User: The target is a VOC family protein from Rhodobacterales, possibly just one domain of it.

Target sequence: MSEAMLEHVNVTVKDPDATAEMLNQLFGWHVRWRGDAKYQGTTLHVGGADSYIAVYSSGGNDPVNFDRYKTPGSMNHIGVVVEDLDAVEAKVKALGFTPHNHGDYEPGKRFYFDDADGIEIEVISYV

Starting nanobody, numbered sequentially along the chain: QVQLQESGGGLVQPGGSLRLSCAASGRLSDSYAASWFRQAPGKEREFVATAFGSGGYTFYADSVQGRFTVSRDNAKNTVYLQMNSLKPEDTAVYYCAILAGVADDSGEVYWGQGTQVTVSS

Co-folded model of the target and the binder:
Amino acid sequence: MSEAMLEHVNVTVKDPDATAEMLNQLFGWHVRWRGDAKYQGTTLHVGGADSYIAVYSSGGNDPVNFDRYKTPGSMNHIGVVVEDLDAVEAKVKALGFTPHNHGDYEPGKRFYFDDADGIEIEVISYV
Amino acid sequence: QVQLQESGGGLVQPGGSLRLSCAASGRLSDSYAASWFRQAPGKEREFVATAFGSGGYTFYADSVQGRFTVSRDNAKNTVYLQMNSLKPEDTAVYYCAILAGVADDSGEVYWGQGTQVTVSS
């Protein structure tokens, strides 16, 4: 019996192409598929060989009106493992995002940032 | 390797306009991202605007939204920052930064030397 694999998560953003470009610049991911989605929306699959983020927009632009840390059912953050944490952090800063909450404890080092849509991403290196 | 040179800074009255240029020497990938930062005396460098390469996507700091426009001219290998309705608080040295893309997986961000913008009545 083989163990199930987490294949993807789905996130709502203002501009899926912008999010896909960010993910490409930071993590080397590419758009693997795009198509129509619910509510006249568009979804892109952005990732590598085995997993991806489904990046969705219906054209909506409502501001975030909840606290992810106090709202059960909300997504807290997405974690991404990279080889060179400092190199990725420099890129995050250069794109205009602000790294925060740096940690250096077993098993590795990490930092977090919020993207343009308020999605929190944890960047981790175990090397 | 890429070298960047900013130009177009100067002294301007409040309400005026300037256009900054960032010329890149060397090869850029089609998917590079370019950003503008600024640093006022005694303050930390802060983000101003970015243009993502292949999609033409732009993103602005709240303090400049609606007044500044970032654009690219790939034929001239140059990135621009059009600054309108300038305010004294826009006074700073402006720097451009370029991310060459993952295909150039050196992990490097290239920075220019900066150009001074002074907004004074």
């Amino acid at each position: 019996m083989s163990e199930a694999m987490l294949e993807h998560v789905n996130v709502t953003v203002k501009d899926p192409d912008a999010t896909a470009e960010m993910l490409n610049q930071l993590f080397g991911w590419h758009v693997r598929w795009r198509g129509d989605a619910k509510y006249q929306g568009t979804t892109l699959h952005v990732g590598g060989a085995d997993s991806y983020i489904a990046v969705y927009s219906s054209g909506g632009n409502d501001p975030v009106n909840f606290d992810r840390y106090k709202t059960p059912g909300s997504m807290n953050h997405i974690g991404v493992v990279v080889e060179d944490l400092d190199a990725v952090e420099a890129k995050v800063k250069a794109l205009g995002f602000t790294p925060h909450n740096h940690g250096d404890y077993e098993p590795g080092k990490r930092f977090y940032f919020d993207d343009a849509d308020g999605i929190e991403i944890e960047v981790i290196s175990y090397v | 390797q890429v070298q960047l040179q900013e130009s177009g800074g100067g002294l301007v009255q409040p309400g005026g306009s300037l256009r900054l240029s960032c010329a890149a020497s060397g090869r850029l990938s089609d998917s590079y991202a370019a950003s503008w930062f600024r640093q006022a005396p005694g303050k930390e460098r802060e983000f101003v605007a970015t243009a993502f390469g292949s999609g033409g996507y732009t993103f602005y700091a709240d303090s400049v939204q609606g007044r500044f426009t970032v654009s690219r001219d790939n034929a001239k290998n140059t990135v621009y920052l059009q600054m309108n309705s300038l305010k004294p608080e826009d006074t700073a040295v402006y720097y451009c930064a370029i991310l060459a893309g993952v295909a150039d997986d050196s992990g490097e961000v290239y920075w220019g030397q900066g150009t001074q913008v002074t907004v004074s009545s």

Reply: All structures and outcomes here are computed, not measured.

User: The first trial is Ala33Asn. The binder's Ala33, in CDR1, rests against target Gln25. Does this cost any predicted binding?

Reply: Yes, a great deal, and no reliable binding pose emerges. Asparagine's polar amide may be hard to bury here without hydrogen-bond partners. The starting design remains the parent.

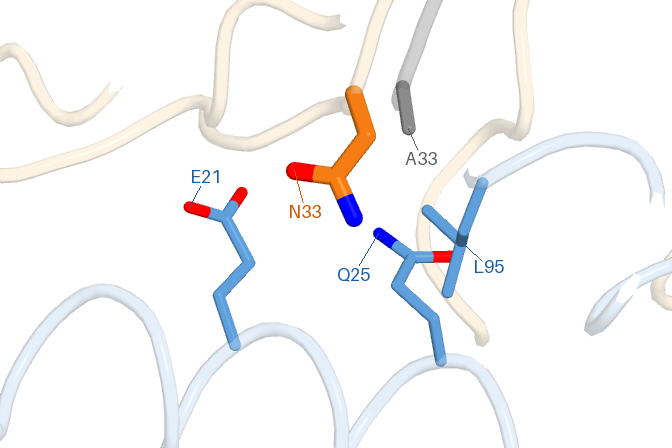
Ala33Asn near target Glu21, Gln25 and Leu95, with the old side chain gray, the new one orange and target residues blue. Each close-up shows one of several predicted models, with close polar atoms joined by dashes; a bond that most other predictions lack is treated as absent in the text.

User: CDR3's Gly107 only grazes target Ala87 and Lys91. Does Gly107Arg make a better predicted binder?

Reply: No, it's about the same, so the parent stays. Arginine lies against target Lys91, while binder Phe52 loses target Ala18. Contact between two positive side chains probably offers little.

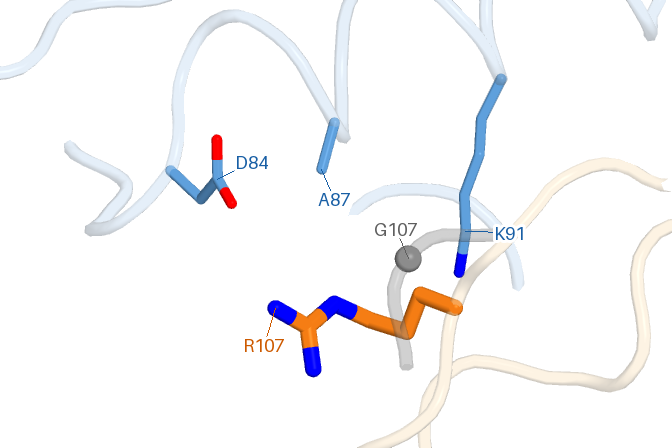
Gly107Arg near target Asp84, Ala87 and Lys91.

User: Ser54, in CDR2, brushes target Glu21. After Ser54Tyr, does predicted binding go down?

Reply: No, it stays level, and the change is dropped. Tyrosine packs against Glu21 and hydrogen-bonds to it through its backbone. Binder Thr50 and Phe59 gain contacts with target Leu95 and Phe97, respectively, but binder Phe52 loses target Ala18. The gains and loss may offset each other.

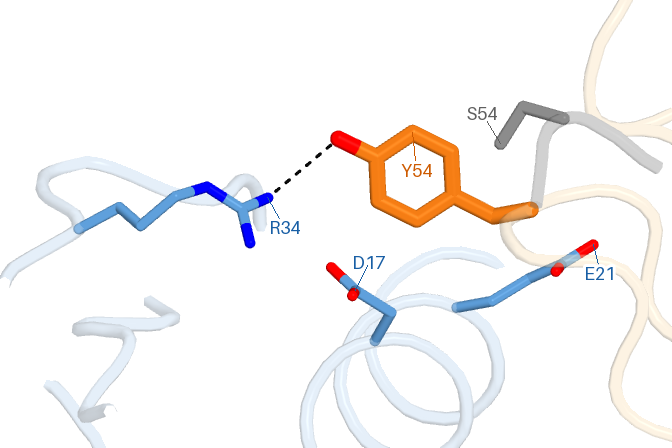
Ser54Tyr near target Asp17, Glu21 and Arg34.

User: CDR1's Ser35 hydrogen-bonds to the backbone of target Ala94. Is there a predicted cost to Ser35Asn?

Reply: Yes, a large one, with no dependable pose. Asparagine can form hydrogen bonds too, but is probably too long for the space that serine's hydroxyl fits.

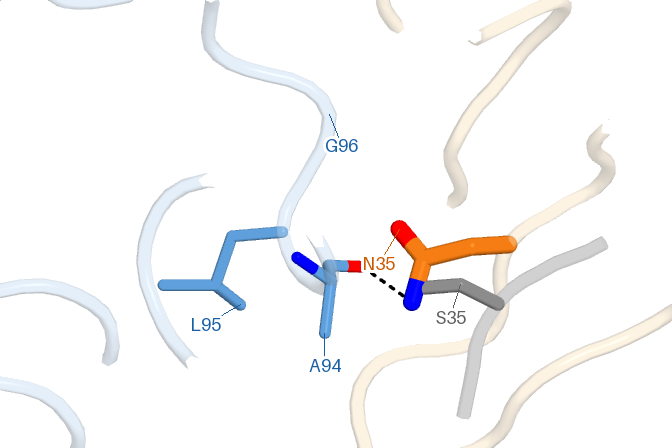
Ser35Asn near target Ala94, Leu95 and Gly96.

User: Gly55, in CDR2, has no lasting contact with the target. Does Gly55Ser improve the predicted binder?

Reply: Yes, it does, and this becomes the parent. Serine packs against target Asp17 and Ala18 and hydrogen-bonds to target Glu21 through both backbone and side chain. Binder Thr50 gains a hydrogen bond to target Leu95's backbone and binder Phe59 meets target Phe97, though binder Val109 leaves target Ala90. Those two gains also accompany Ser54Tyr without benefit, so serine's own contacts are the likelier cause.

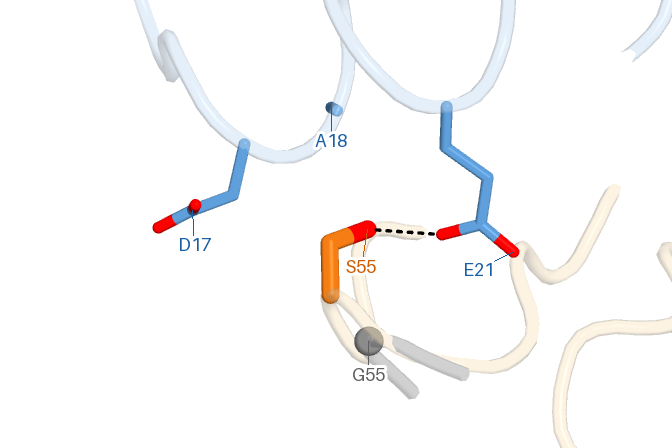
Gly55Ser near target Asp17, Ala18 and Glu21.

User: CDR1's Ser31 hydrogen-bonds to target Gln25 through its backbone. Does predicted binding fall with Ser31Gly?

Reply: No, it stays level, and the parent is unchanged. Glycine keeps that bond, which needs no side chain. Binder Ser54 loses a hydrogen bond to target Glu21 at no evident cost.

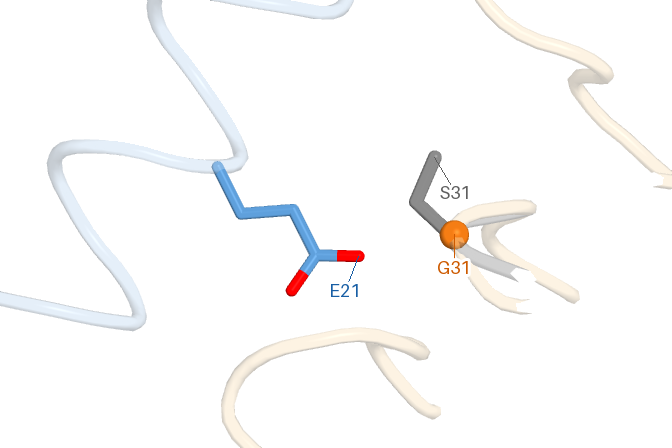
Ser31Gly near target Glu21.

User: Back to the binder's Ser35, with its bond to target Ala94's backbone. Does Ser35Asp cost predicted binding?

Reply: Yes, heavily, and again no credible pose is found. Like asparagine, aspartate is larger than serine. Its carboxylate also cannot donate a hydrogen bond to a backbone carbonyl, which may compound the poor fit.

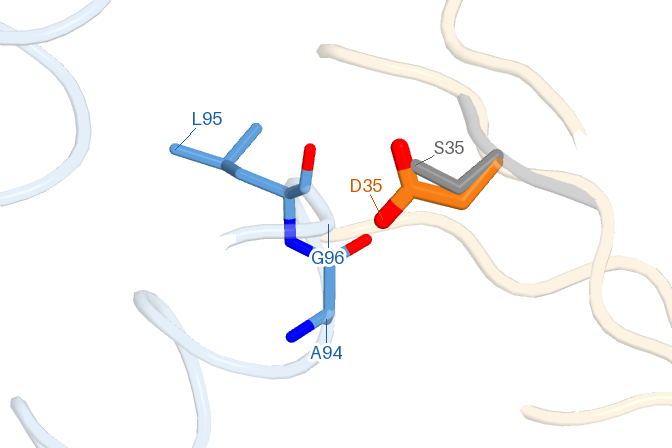
Ser35Asp, laid onto the earlier design's pose, near target Ala94, Leu95 and Gly96.

User: Val109, in CDR3, sits against target Lys91 and Ala94. Is the binder predicted to be better with Val109Ala?

Reply: No, it's worse, so valine stays. Alanine only skims Ala94. Removing two methyl groups likely gives up useful nonpolar packing against this target helix.

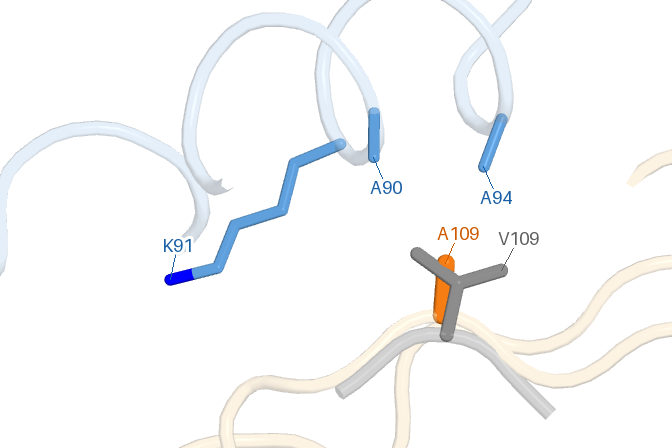
Val109Ala near target Ala90, Lys91 and Ala94.

User: CDR2's Gly53 makes a backbone hydrogen bond to target Glu21. After Gly53Pro, does predicted binding drop?

Reply: Yes, it drops, and glycine is kept. Proline touches Glu21 but loses the bond, and binder Ser55 loses target Ala18. Proline has no backbone NH to donate, and its rigid ring may also distort the loop.

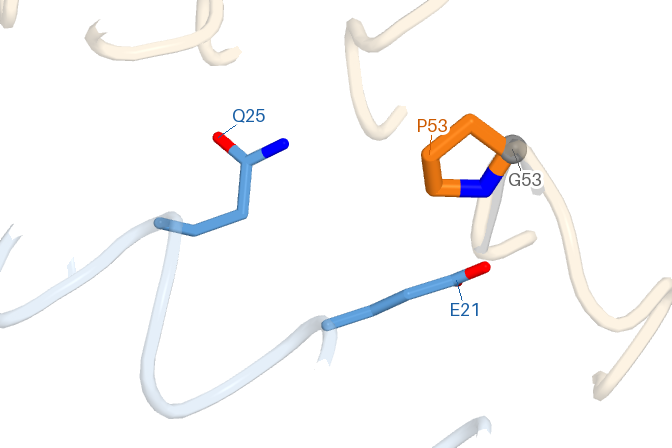
Gly53Pro near target Glu21 and Gln25.

User: Next is Ser31Arg, at the binder serine whose backbone bonds to target Gln25. Does it cost anything in the predictions?

Reply: No cost; binding holds, but the parent stays. The backbone bond persists and arginine adds no contact. Since glycine, serine and arginine fare alike, this side chain seems to matter little.

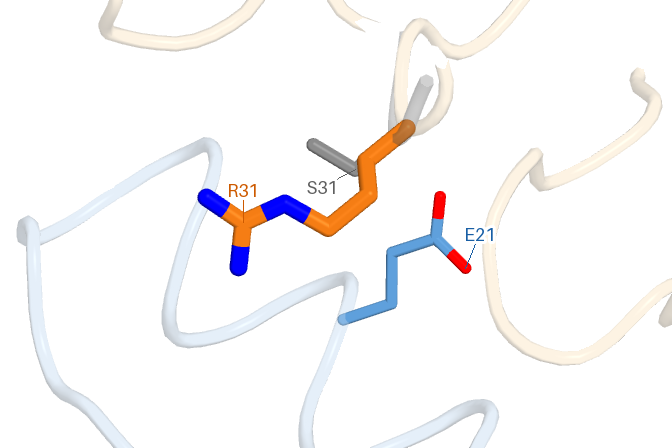
Ser31Arg near target Glu21.

User: In the current parent, Ala33 lightly touches target Gln25 and Leu95. Does Ala33Ile make a better predicted binder?

Reply: Yes, it does, and it joins Gly55Ser in the new parent. Isoleucine packs against both residues. Binder Tyr57 gains target Ala116 and binder Val109 regains target Ala90, while binder Ser31 loses its Gln25 bond and binder Phe52 loses Leu95. Isoleucine probably fills a nonpolar gap, which suggests that asparagine's trouble is polarity more than size.

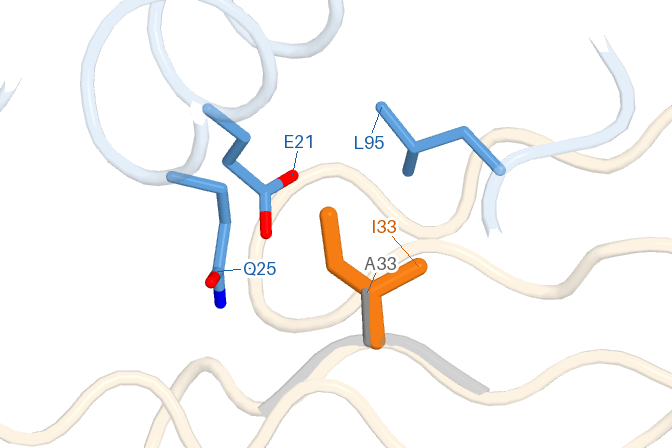
Ala33Ile near target Glu21, Gln25 and Leu95.

User: CDR3's Asp104 makes no consistent target contact. Does predicted binding decline with Asp104Asn?

Reply: No, it stays level, and the change is not kept. Asparagine also stays clear of the target, so the charge here is probably unimportant. Binder Val109 loses target Ala90 without apparent harm.

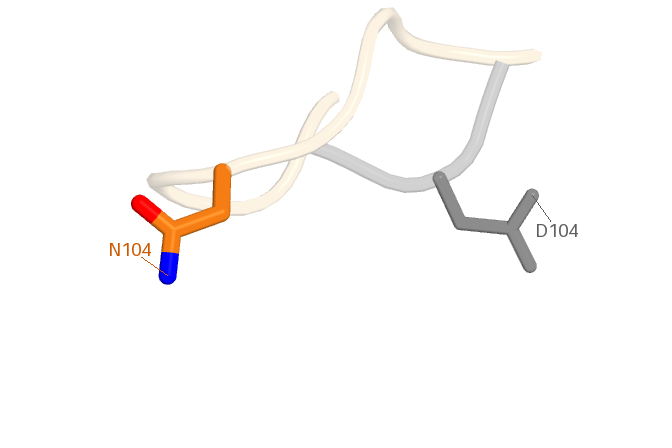
Asp104Asn, with the old binder laid onto the new pose and no target residue close enough to draw.

User: Tyr57, in CDR2, lies against target Asp15, Ala18 and Ala116. Does Tyr57Trp sacrifice any predicted binding?

Reply: No, binding holds, and tyrosine stays. Tryptophan keeps Ala18 and Ala116 but loses Asp15, while binder Phe52 regains target Leu95. Either ring seems able to cover the two alanines.

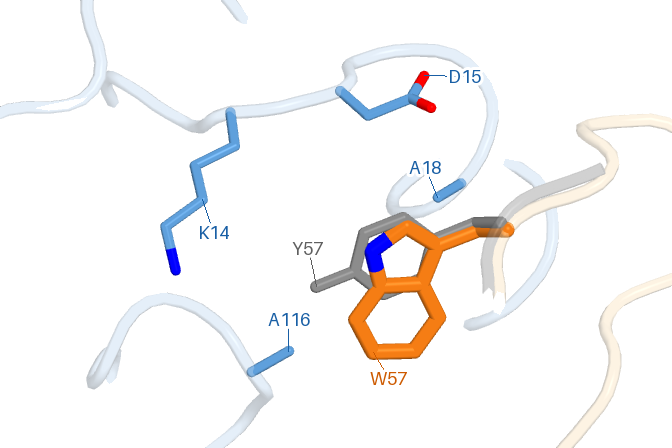
Tyr57Trp near target Lys14, Asp15, Ala18 and Ala116.

User: CDR1's Tyr32 just brushes target Gln25. Does Tyr32Phe give a better predicted binder?

Reply: No, it's much the same, so the parent stands. Phenylalanine grazes target Glu21 and Gln25, and binder Tyr57 loses target Ala116. The hydroxyl apparently contributes little at this marginal contact.

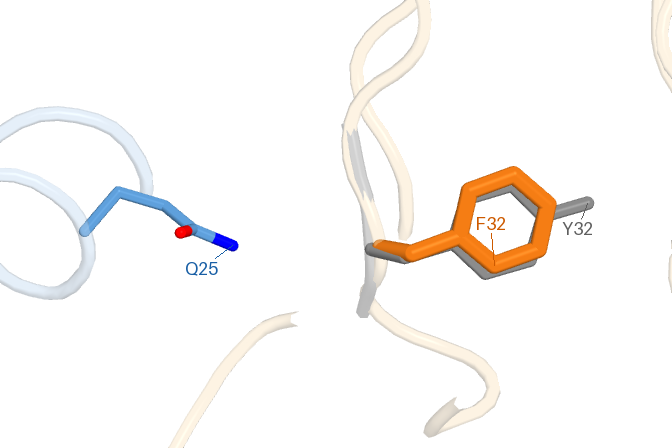
Tyr32Phe near target Gln25.

User: Phe52, in CDR2, packs against target Ala18, Glu21 and Met22. After Phe52Tyr, does predicted binding weaken?

Reply: No, it stays level, and phenylalanine remains. Tyrosine keeps all three contacts and adds target Leu95. The shared ring probably does the work, with the hydroxyl merely tolerated.

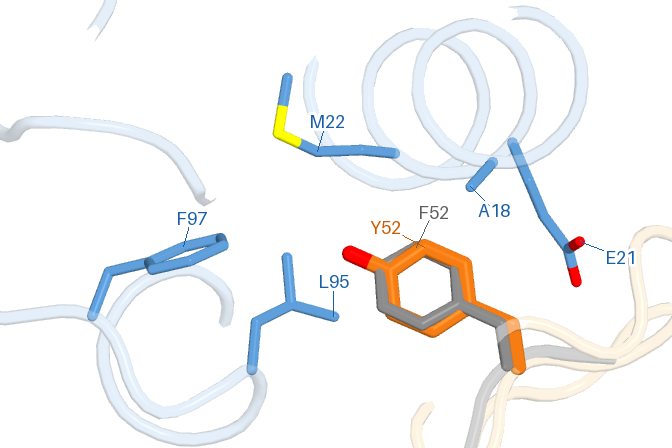
Phe52Tyr near target Ala18, Glu21, Met22, Leu95 and Phe97.

User: CDR3's Ala100 has only a glancing contact with target Gln25. Does Ala100Tyr cost predicted binding?

Reply: Yes, some binding is lost, so alanine stays. Tyrosine only skims target Gln25 and Lys91. The contacts don't explain the loss, though the bulky ring might disturb the loop.

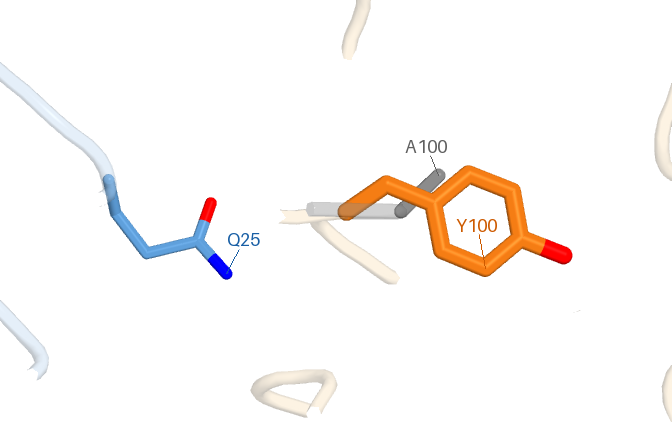
Ala100Tyr near target Gln25.

User: The binder's Val109 now packs against target Ala90, Lys91 and Ala94. Does Val109Leu improve the predicted binder?

Reply: No, it's about the same, and valine stays. Leucine keeps all three contacts. Binder Gly101 and Gly107 gain backbone hydrogen bonds to target Gln25, and binder Ser106 bonds to target Lys91. However, binder Ser55 loses both bonds to target Glu21, and binder Leu99 loses target Ala94. The gains in CDR3 may be cancelled by these losses.

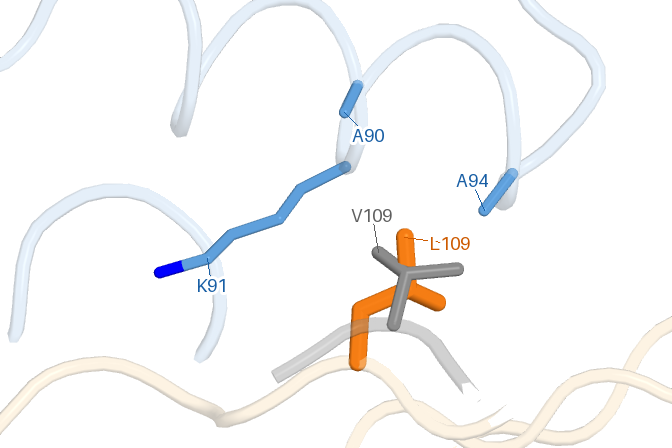
Val109Leu near target Ala90, Lys91 and Ala94.

User: Which design is best overall, and what does this target want?

Reply: The best carries Ala33Ile + Gly55Ser. It is predicted to bind far better than the start, with a confidently modelled interface.

Final sequence: QVQLQESGGGLVQPGGSLRLSCAASGRLSDSYIASWFRQAPGKEREFVATAFGSSGYTFYADSVQGRFTVSRDNAKNTVYLQMNSLKPEDTAVYYCAILAGVADDSGEVYWGQGTQVTVSS

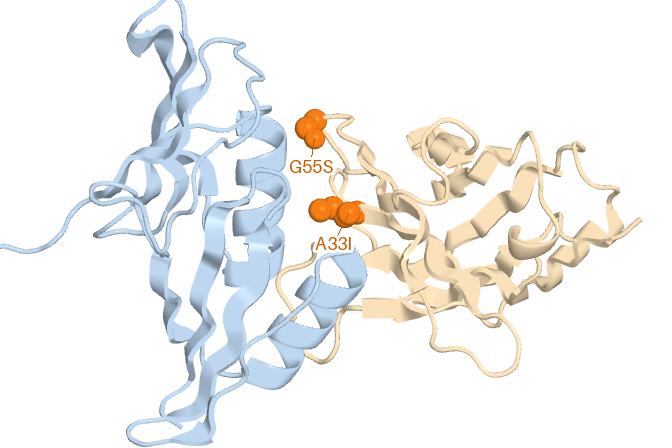
The whole final complex, with the target pale blue, the binder pale orange and the side chains that differ from the start as orange spheres.

The predictions favor a binder that spans two target helices, one bearing Ala18, Glu21 and Gln25, the other Lys91, Ala94 and Leu95. Between them, binder position 33 suits a branched nonpolar side chain, isoleucine, against target Gln25 and Leu95.

On the first helix, they favor serine at binder position 55 and glycine at 53, both hydrogen-bonding to target Glu21, as Ser54's backbone also does. Aromatic rings at binder positions 52 and 57 cover target Ala18 and its neighbors, and the alternative rings tried do equally well.

On the second helix, they favor the binder's small Ser35, bonded to target Ala94's backbone, and valine or leucine at binder position 109. Binder Phe37, Phe47, Thr50, Phe59 and Leu99 also contact this helix or the loop after it, but their alternatives are untested.

The changes tried at binder positions 31, 32, 54, 104 and 107 make little predicted difference. The ones to avoid are asparagine or aspartate at 35 and asparagine at 33 above all, followed by proline at 53, tyrosine at 100 and alanine at 109.